Q: The target is a BrnT family toxin from Fuerstiella, with this sequence: MSWDSIIWDFEAGGNVDKVHEHGLTQDDVENALIDPVSHGISRSSGRDIIWGFALDGRLIAVPYDEIDEFTVKPVTAWYDED

The starting nanobody is: EVQLVESGGGLVQTGGSLRLSCTASGSISSFYVMGWYRQVPGTQYELVAGISSSGNTKYEDSVKGRFTISRDNAKNTLYLQMNSLKPEDTGMYYCAGRDRENFKKSWGQGTQVTVSS

Backbone model:
């Protein structure tokens, strides 16, 4: 997967707020998206999910929408440690 | 398995500086992320600073503006420049990284940093 742009929504209730609620930053999420460990599909929503590492070395899951072939919009993110 | 070896710790007075080095036995590009962690005996490990393969960094709030993480891919070395040191920075500092091949976190042996009043 190769994309050039990641869409962040800074409005109240946007994806910036959602990732911050889980203790993550935009940089954590971006690292997972640009250097992924694995990819899957959410069984509950059908949405694409990337797994990768946050900058603190912990595994995170990032569901996202593909806006176009070069642009993605993360929905949220959370630590998904085993 | 890539091994990590820290150096550069020591005793320094408050307000002083140290530079820690972490040399890898292989390429540091083999890590998803690398970081420096510290532990005061009897406490949990705390992230001090992290760096991704693309160069994005993250710092613990208490060290922002004083510490700088960096890497030199040609030398397979991760650095932590520590300025304006405080007694509360005292602890064992560890280099660690998430290896792309096995996903396990590789840890160094640690280097002691002691900041005197």
């Amino acid at each position: 997967m190769s994309w050039d742009s990641i869409i962040w929504d800074f409005e109240a209730g946007g994806n910036v707020d959602k990732v911050h609620e889980h203790g993550l930053t935009q940089d954590d999420v971006e690292n997972a998206l640009i250097d992924p460990v694995s990819h899957g599909i959410s069984r509950s929503s059908g949405r694409d999910i990337i797994w990768g590492f946050a900058l603190d070395g912990r595994l995170i899951a990032v569901p996202y929408d593909e806006i176009d072939e070069f642009t993605v919009k993360p929905v949220t993110a959370w630590y998904d440690e085993d | 398995e890539v091994q990590l070896v820290e150096s550069g710790g020591g005793l320094v007075q408050t307000g002083g500086s140290l530079r820690l080095s972490c040399t890898a036995s292989g390429s540091i590009s083999s890590f998803y992320v690398m970081g420096w962690y510290r532990q005061v005996p009897g406490t949990q490990y705390e992230l001090v600073a992290g760096i991704s393969s693309s160069g994005n960094t993250k710092y613990e709030d208490s060290v922002k503006g004083r510490f700088t993480i960096s890497r030199d891919n040609a030398k397979n070395t991760l650095y932590l420049q520590m300025n304006s040191l405080k007694p509360e920075d005292t602890g064992m500092y560890y280099c660690a990284g998430r290896d792309r091949e096995n996903f396990k976190k590789s840890w160094g042996q640690g280097t002691q940093v002691t900041v005197s009043s």

A: Every structure and binding effect here is a computed prediction, not an experimental measurement.

Q: Numbering the nanobody sequentially along its chain, would Y32W be considered an affinity-maturing change?

A: No, predicted affinity stays flat. The binder's Tyr32, in CDR1, rests against the target's Asp35, Val37 and Phe53. Tryptophan keeps those contacts and adds hydrogen bonds to the backbone of Asp35 and Pro36. The site seems to accept a larger ring without rewarding it, so the starting design remains the baseline.

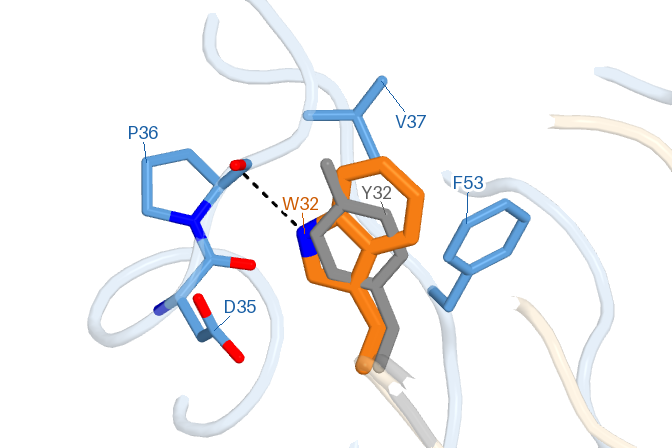
Y32W is shown with the old side chain gray, the new one orange, and target Asp35, Pro36, Val37 and Phe53 blue. These views use one predicted model apiece and draw its polar contacts as dashes; the text goes by what most predictions agree on, which may be fewer bonds.

Q: Would the binder bind better or worse after S54F?

A: Better, by prediction. Ser54, in CDR2, only grazes the target's Ile34, whereas phenylalanine lies against both Ile34 and Asp35. The gain probably comes from covering a hydrophobic helix residue that serine was too small to shield. S54F enters the baseline.

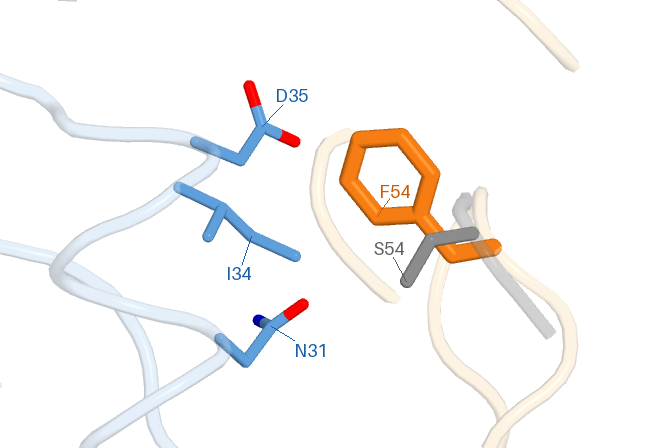
S54F is shown with target Asn31, Ile34 and Asp35.

Q: Would a variant with Y32F and K58Y bind better or worse than the baseline?

A: Much worse, in the prediction, and no reliable binding arrangement emerges. Y32F removes only a hydroxyl. In CDR2, Lys58 forms a salt bridge with the target's Asp28 and leans on Leu55, and tyrosine cannot supply that charge. This is a plausible cause, though the two substitutions are not separated. Neither is kept.

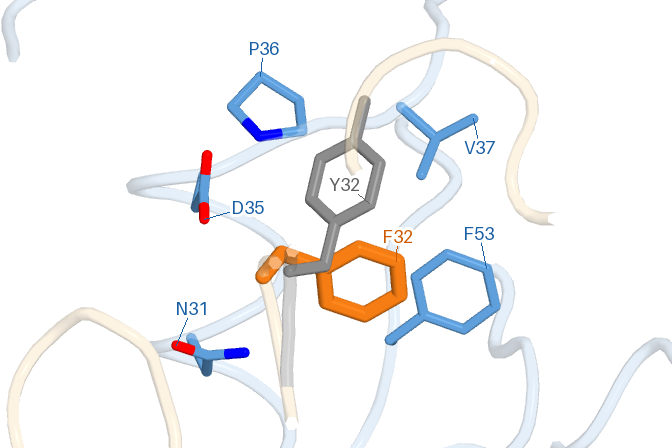
Y32F is overlaid on the earlier pose, near target Asp35, Val37 and Phe53.

Q: Suppose G50Q were present. Would this nanobody become a poorer binder?

A: Yes, it is predicted to be far poorer, with no dependable placement on the target. Gly50, at the start of CDR2, just brushes the target's Leu55. Having no side chain may be its contribution, leaving room for the target's loop that glutamine would fill. Glycine stays.

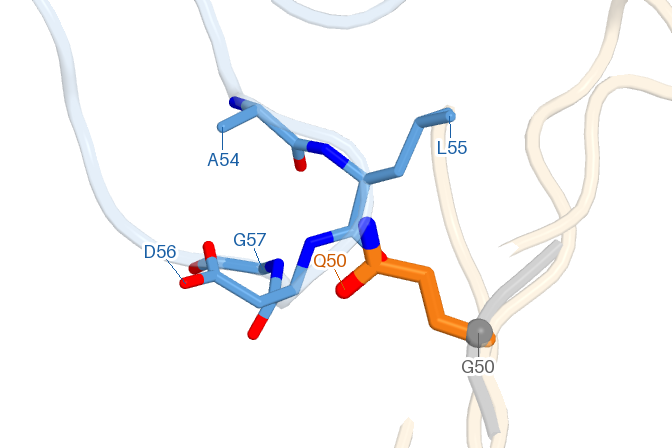
G50Q is overlaid on the earlier pose, beside target Ala54, Leu55, Asp56 and Gly57.

Q: Is the variant with Y32I and S52T a poorer binder than the baseline?

A: Yes, a much poorer one by prediction, and its docking is uncertain. Isoleucine replaces the flat ring that meets the target's Asp35, Val37 and Phe53 with a shorter, branched shape. Threonine adds a methyl at CDR2's Ser52, which lightly touches the target's Asn31 and Leu55. Either could spoil the fit, and both are dropped.

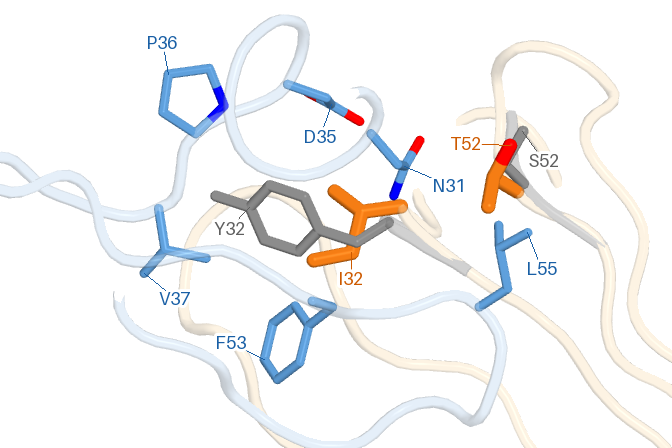
Y32I and S52T are overlaid on the earlier pose, with target Asn31, Asp35, Val37, Phe53 and Leu55.

Q: Are Y32L, G50I and I51E together predicted to strengthen or weaken binding?

A: To weaken it greatly, leaving no trustworthy model of the complex. Position 32 loses its ring, while Gly50 and Ile51, both in slight contact with the target's Leu55, gain bulk and negative charge respectively. Crowding at 50 would fit the G50Q result, but the blame cannot be assigned. The baseline stands.

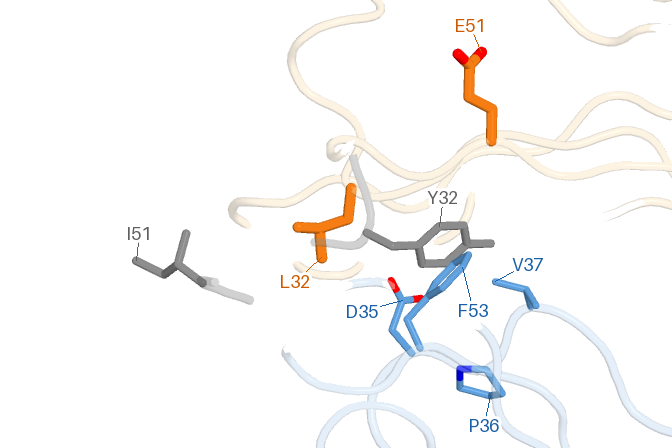
Y32L and I51E are shown with target Asp35, Pro36, Val37 and Phe53.

Q: Would Y32F with N56K count as affinity maturation?

A: Yes, the pair raises predicted affinity. Phe32 keeps tyrosine's contacts with the target's Asp35, Val37 and Phe53. In CDR2, Asn56 touched only the target's Leu55; lysine retains that contact, reaches Asp27, and forms salt bridges with Asp27 and Glu30. The binder's Ser52 also gains a hydrogen bond to the target's Asn31.

Positive charge beside this acidic helix is the likeliest explanation, although N56K is not tested alone. Since Phe32 is tolerated here, K58Y becomes the stronger suspect in the earlier pair. Y32F and N56K both join the baseline.

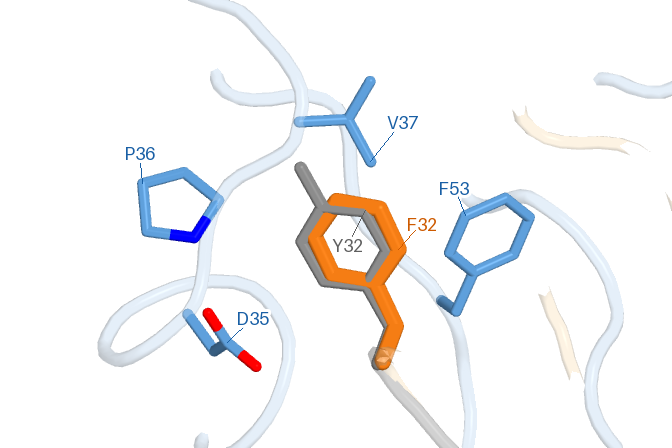
Y32F is shown with target Asp35, Pro36, Val37 and Phe53.

Q: Would binding be better or worse after F54L and R98Y?

A: Far worse, apparently, as the prediction cannot settle on a bound position. Leucine shrinks the side chain covering the target's Ile34 and Asp35. Tyrosine replaces Arg98 in CDR3, which lies against the target's Phe53 and Gly57 and hydrogen-bonds to the Gly57 backbone. Losing arginine's flexibility or charge may matter, but neither substitution is isolated, and neither is retained.

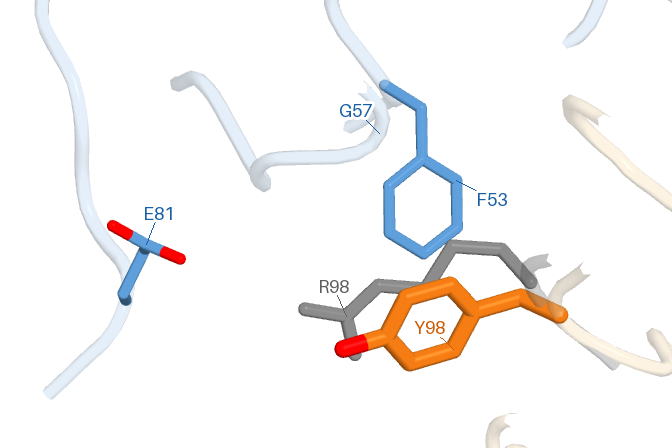
R98Y is shown with target Phe53, Gly57 and Glu81.

Q: How would a variant carrying F32K, K56T and R98W bind relative to the baseline?

A: Much worse, according to the prediction. Lys32 keeps the ring's contacts, adding a salt bridge to the target's Asp35 and a hydrogen bond to the Pro36 backbone. Trp98 preserves arginine's contacts with the target's Phe53 and Gly57. Thr56 still touches the target's Asp27 but loses Leu55 and both salt bridges.

Elsewhere, the binder's Val33 shifts from the target's Phe53 toward Leu55 and Gly57, and Ser52 loses its hydrogen bond. The new bonds at 32 apparently cannot offset these losses and the removal of two positive charges. The baseline is unchanged.

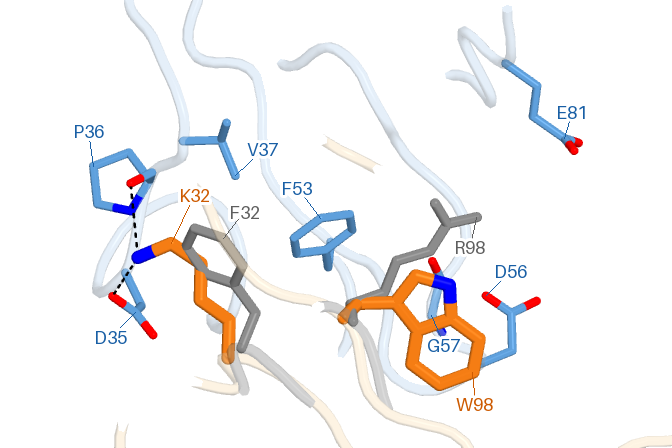
F32K and R98W are shown with target Asp35, Pro36, Val37, Phe53 and Gly57.

Q: Suppose S53D, T57M and F103W were present. Would binding become poorer?

A: Yes, far poorer in the prediction, with no credible docking. Ser53, in CDR2, hydrogen-bonds to the target's Asp35, so aspartate there would put like charges together. Methionine lengthens Thr57, which skims the target's Asp27 and Leu55, and tryptophan enlarges CDR3's Phe103 against the target's Val37. Repulsion or crowding could be responsible. All three are discarded.

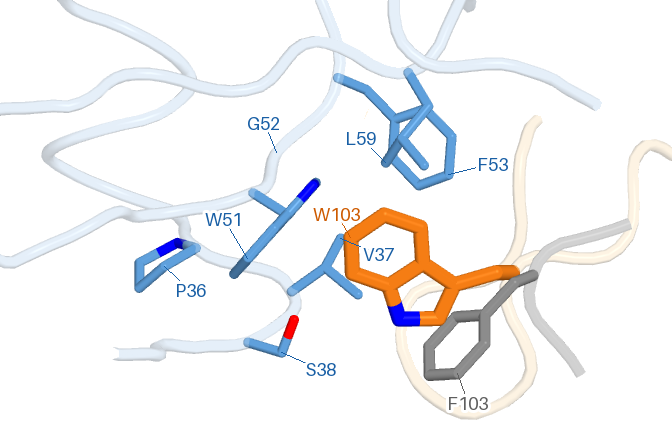
F103W is overlaid on the earlier pose, near target Val37, Trp51 and Phe53.

Q: Is the F32S and S52K variant a poorer binder than the baseline?

A: Yes, it is expected to be much poorer, and its position on the target is unresolved. Serine gives up most of the surface that Phe32 presents to the target's Asp35, Val37 and Phe53. Lysine replaces the small Ser52, hydrogen-bonded to the target's Asn31, and may be too long there. Even on this acidic surface, added positive charge is no guarantee. Neither carries forward.

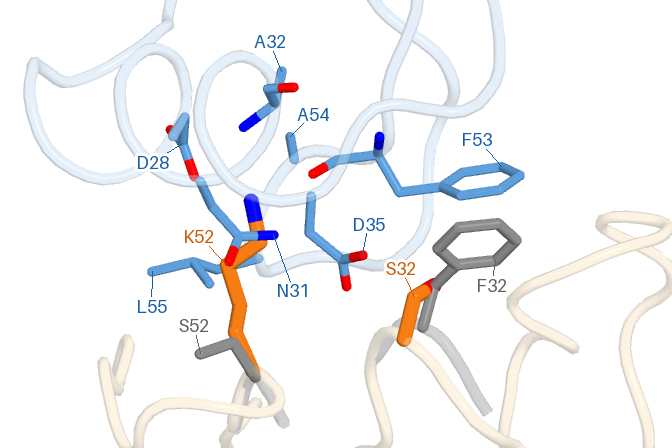
F32S and S52K are overlaid on the earlier pose, with target Asp28, Asn31, Asp35 and Phe53.

Q: Are V33I and K58T predicted to strengthen or weaken binding?

A: To weaken it sharply, with no convincing bound arrangement. Val33, in CDR1, sits against the target's Phe53, where an extra carbon might crowd. Threonine at 58 cannot make lysine's salt bridge with the target's Asp28. Both replacements of Lys58 accompany large losses, which suggests that it matters, though each comes with another substitution. Val33 and Lys58 remain.

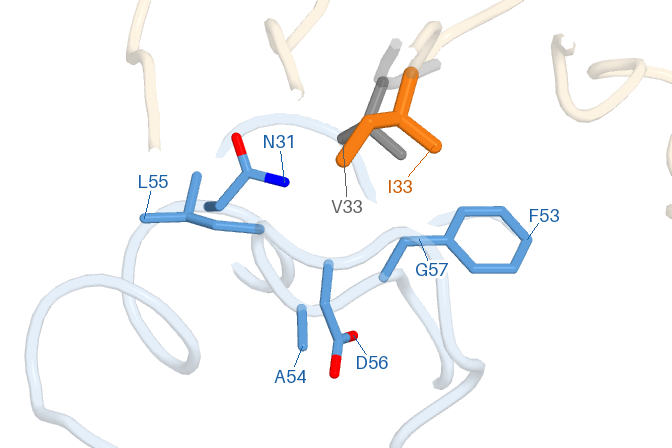
V33I is shown with target Asn31, Phe53, Leu55 and Gly57.

Q: Would I51L, F54H and R100P together mature affinity?

A: No, they severely erode predicted affinity, and the complex cannot be modelled reliably. Ile51 has only marginal contact with the target's Leu55. Histidine puts a more polar ring against the target's Ile34. Proline removes the salt bridge from Arg100 to the target's Asp35 and could reshape CDR3. Their shares are unknown, and the baseline holds.

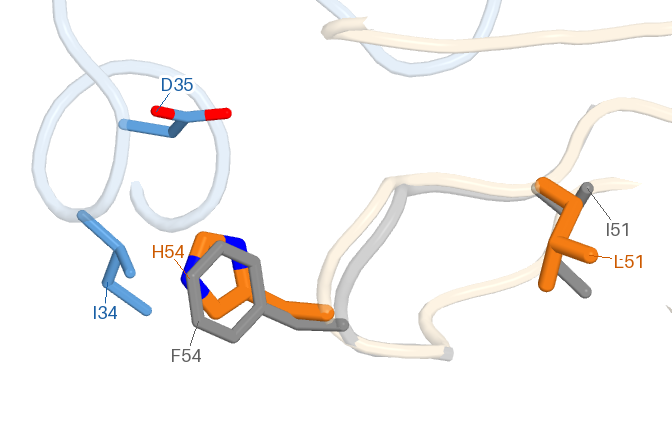
F54H and I51L are shown with target Ile34 and Asp35.

Q: Would the nanobody bind better or worse after T57I and F103L?

A: Better, the prediction says. Ile57 still grazes the target's Leu55 but no longer Asp27, and Leu103 keeps phenylalanine's contact with the target's Val37. The neighbouring Lys56 now also lies against the target's Glu30 and Asn31. A closer seating of CDR2 may help, but the contacts do not reveal which substitution is responsible. Both enter the baseline.

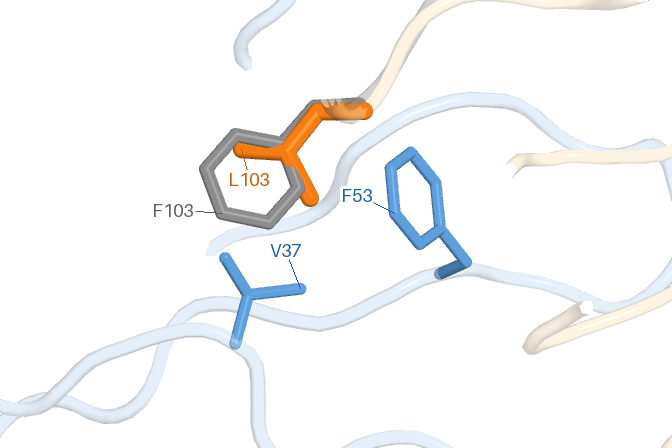
F103L is shown with target Val37 and Phe53.

Q: Would the S52Y variant bind better or worse than the baseline?

A: Far worse by prediction, with no well-defined docking. Serine's short hydroxyl arm hydrogen-bonds to the target's Asn31, while tyrosine holds its hydroxyl beyond a bulky ring. This lone substitution suggests a tight space, consistent with the losses in variants carrying threonine or lysine here. Ser52 stays.

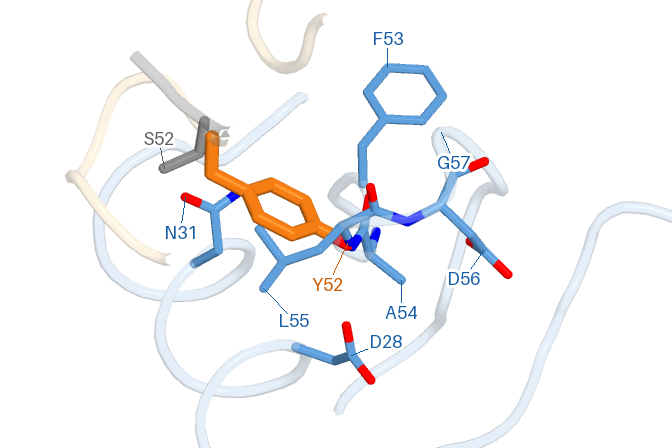
S52Y is overlaid on the earlier pose, near target Asp28, Asn31, Phe53 and Leu55.

Q: Suppose I51L, F54I and N102T were present. Would this become a poorer binder?

A: No, it is predicted to be a better one. Ile54 keeps phenylalanine's contacts with the target's Ile34 and Asp35 and adds Asn31, so a ring is not required. Positions 51 and 102, the latter in CDR3, make no consistent target contact before or after, and Arg98 stops pressing against the target's Gly57 while keeping its hydrogen bond. Ile54 offers the most visible explanation, but the other two could help by shaping the loops. All three are kept.

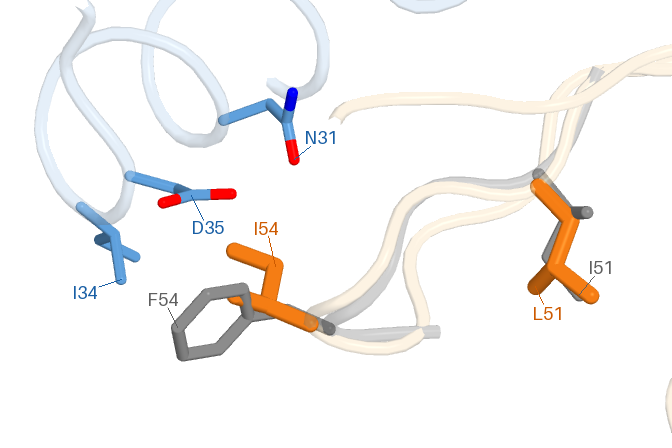
F54I and I51L are shown with target Asn31, Ile34 and Asp35.

Q: Is the variant with K56I and R100N a poorer binder than the baseline?

A: Yes, far poorer in the prediction, and no bound position is reliable. Isoleucine cannot form Lys56's salt bridges with the target's Asp27 and Glu30, and asparagine cannot replace Arg100's with Asp35. Removing both charges from an acidic site probably explains the loss, though their separate effects are unknown. Neither is adopted.

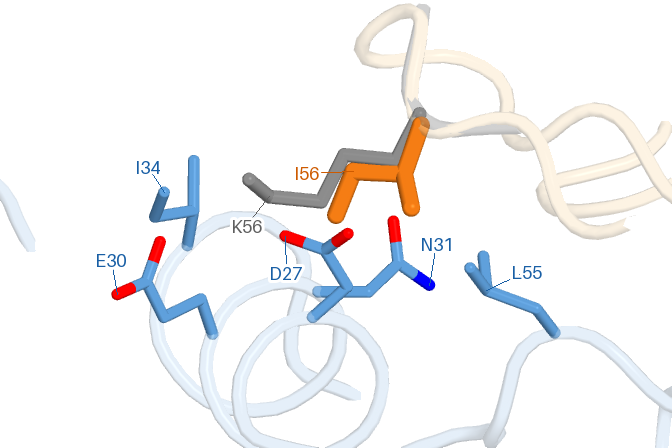
K56I is overlaid on the earlier pose, with target Asp27, Glu30, Asn31 and Leu55.

Q: Which design comes out best overall?

A: The one carrying Y32F, I51L, F54I, N56K, T57I, N102T and F103L. It is predicted to bind far better than the starting nanobody, and its interface is modelled with confidence. Its sequence is: EVQLVESGGGLVQTGGSLRLSCTASGSISSFFVMGWYRQVPGTQYELVAGLSSIGKIKYEDSVKGRFTISRDNAKNTLYLQMNSLKPEDTGMYYCAGRDRETLKKSWGQGTQVTVSS

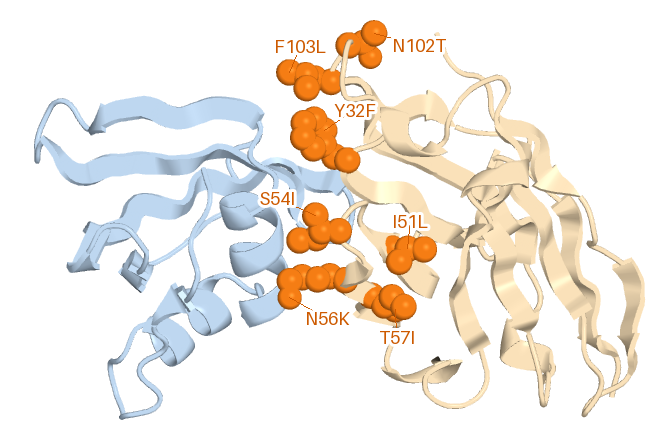
The final complex has the target in pale blue, the binder in pale orange, and side chains that differ from the start as orange spheres.

Q: What does this target want from a binder?

A: The predictions favor positive side chains matched to its acidic residues: the binder's Lys56 with Asp27 and Glu30, Lys58 with Asp28, and Arg100 with Asp35. They also favor hydrophobic cover, with isoleucine or phenylalanine at 54 over the target's Ile34, an aromatic ring at 32 against Val37 and Phe53, Leu103 on Val37, and Val33 on Leu55.

Small residues suit the centre of CDR2, where Gly50 appears to leave room and Ser52 and Ser53 hydrogen-bond to the target's Asn31 and Asp35. The binder's Tyr37, Arg98 and Lys105 hold the target's backbone at Asp56 and Gly57, with framework Leu47 alongside Asp56.

The clearest thing to avoid is bulk at 50 or 52, where single substitutions cause large predicted losses. With less certainty, because the evidence comes from combined substitutions, the predictions also disfavor removing the charges at 56, 58, 98 or 100, giving up the ring at 32, and placing an acid at 53.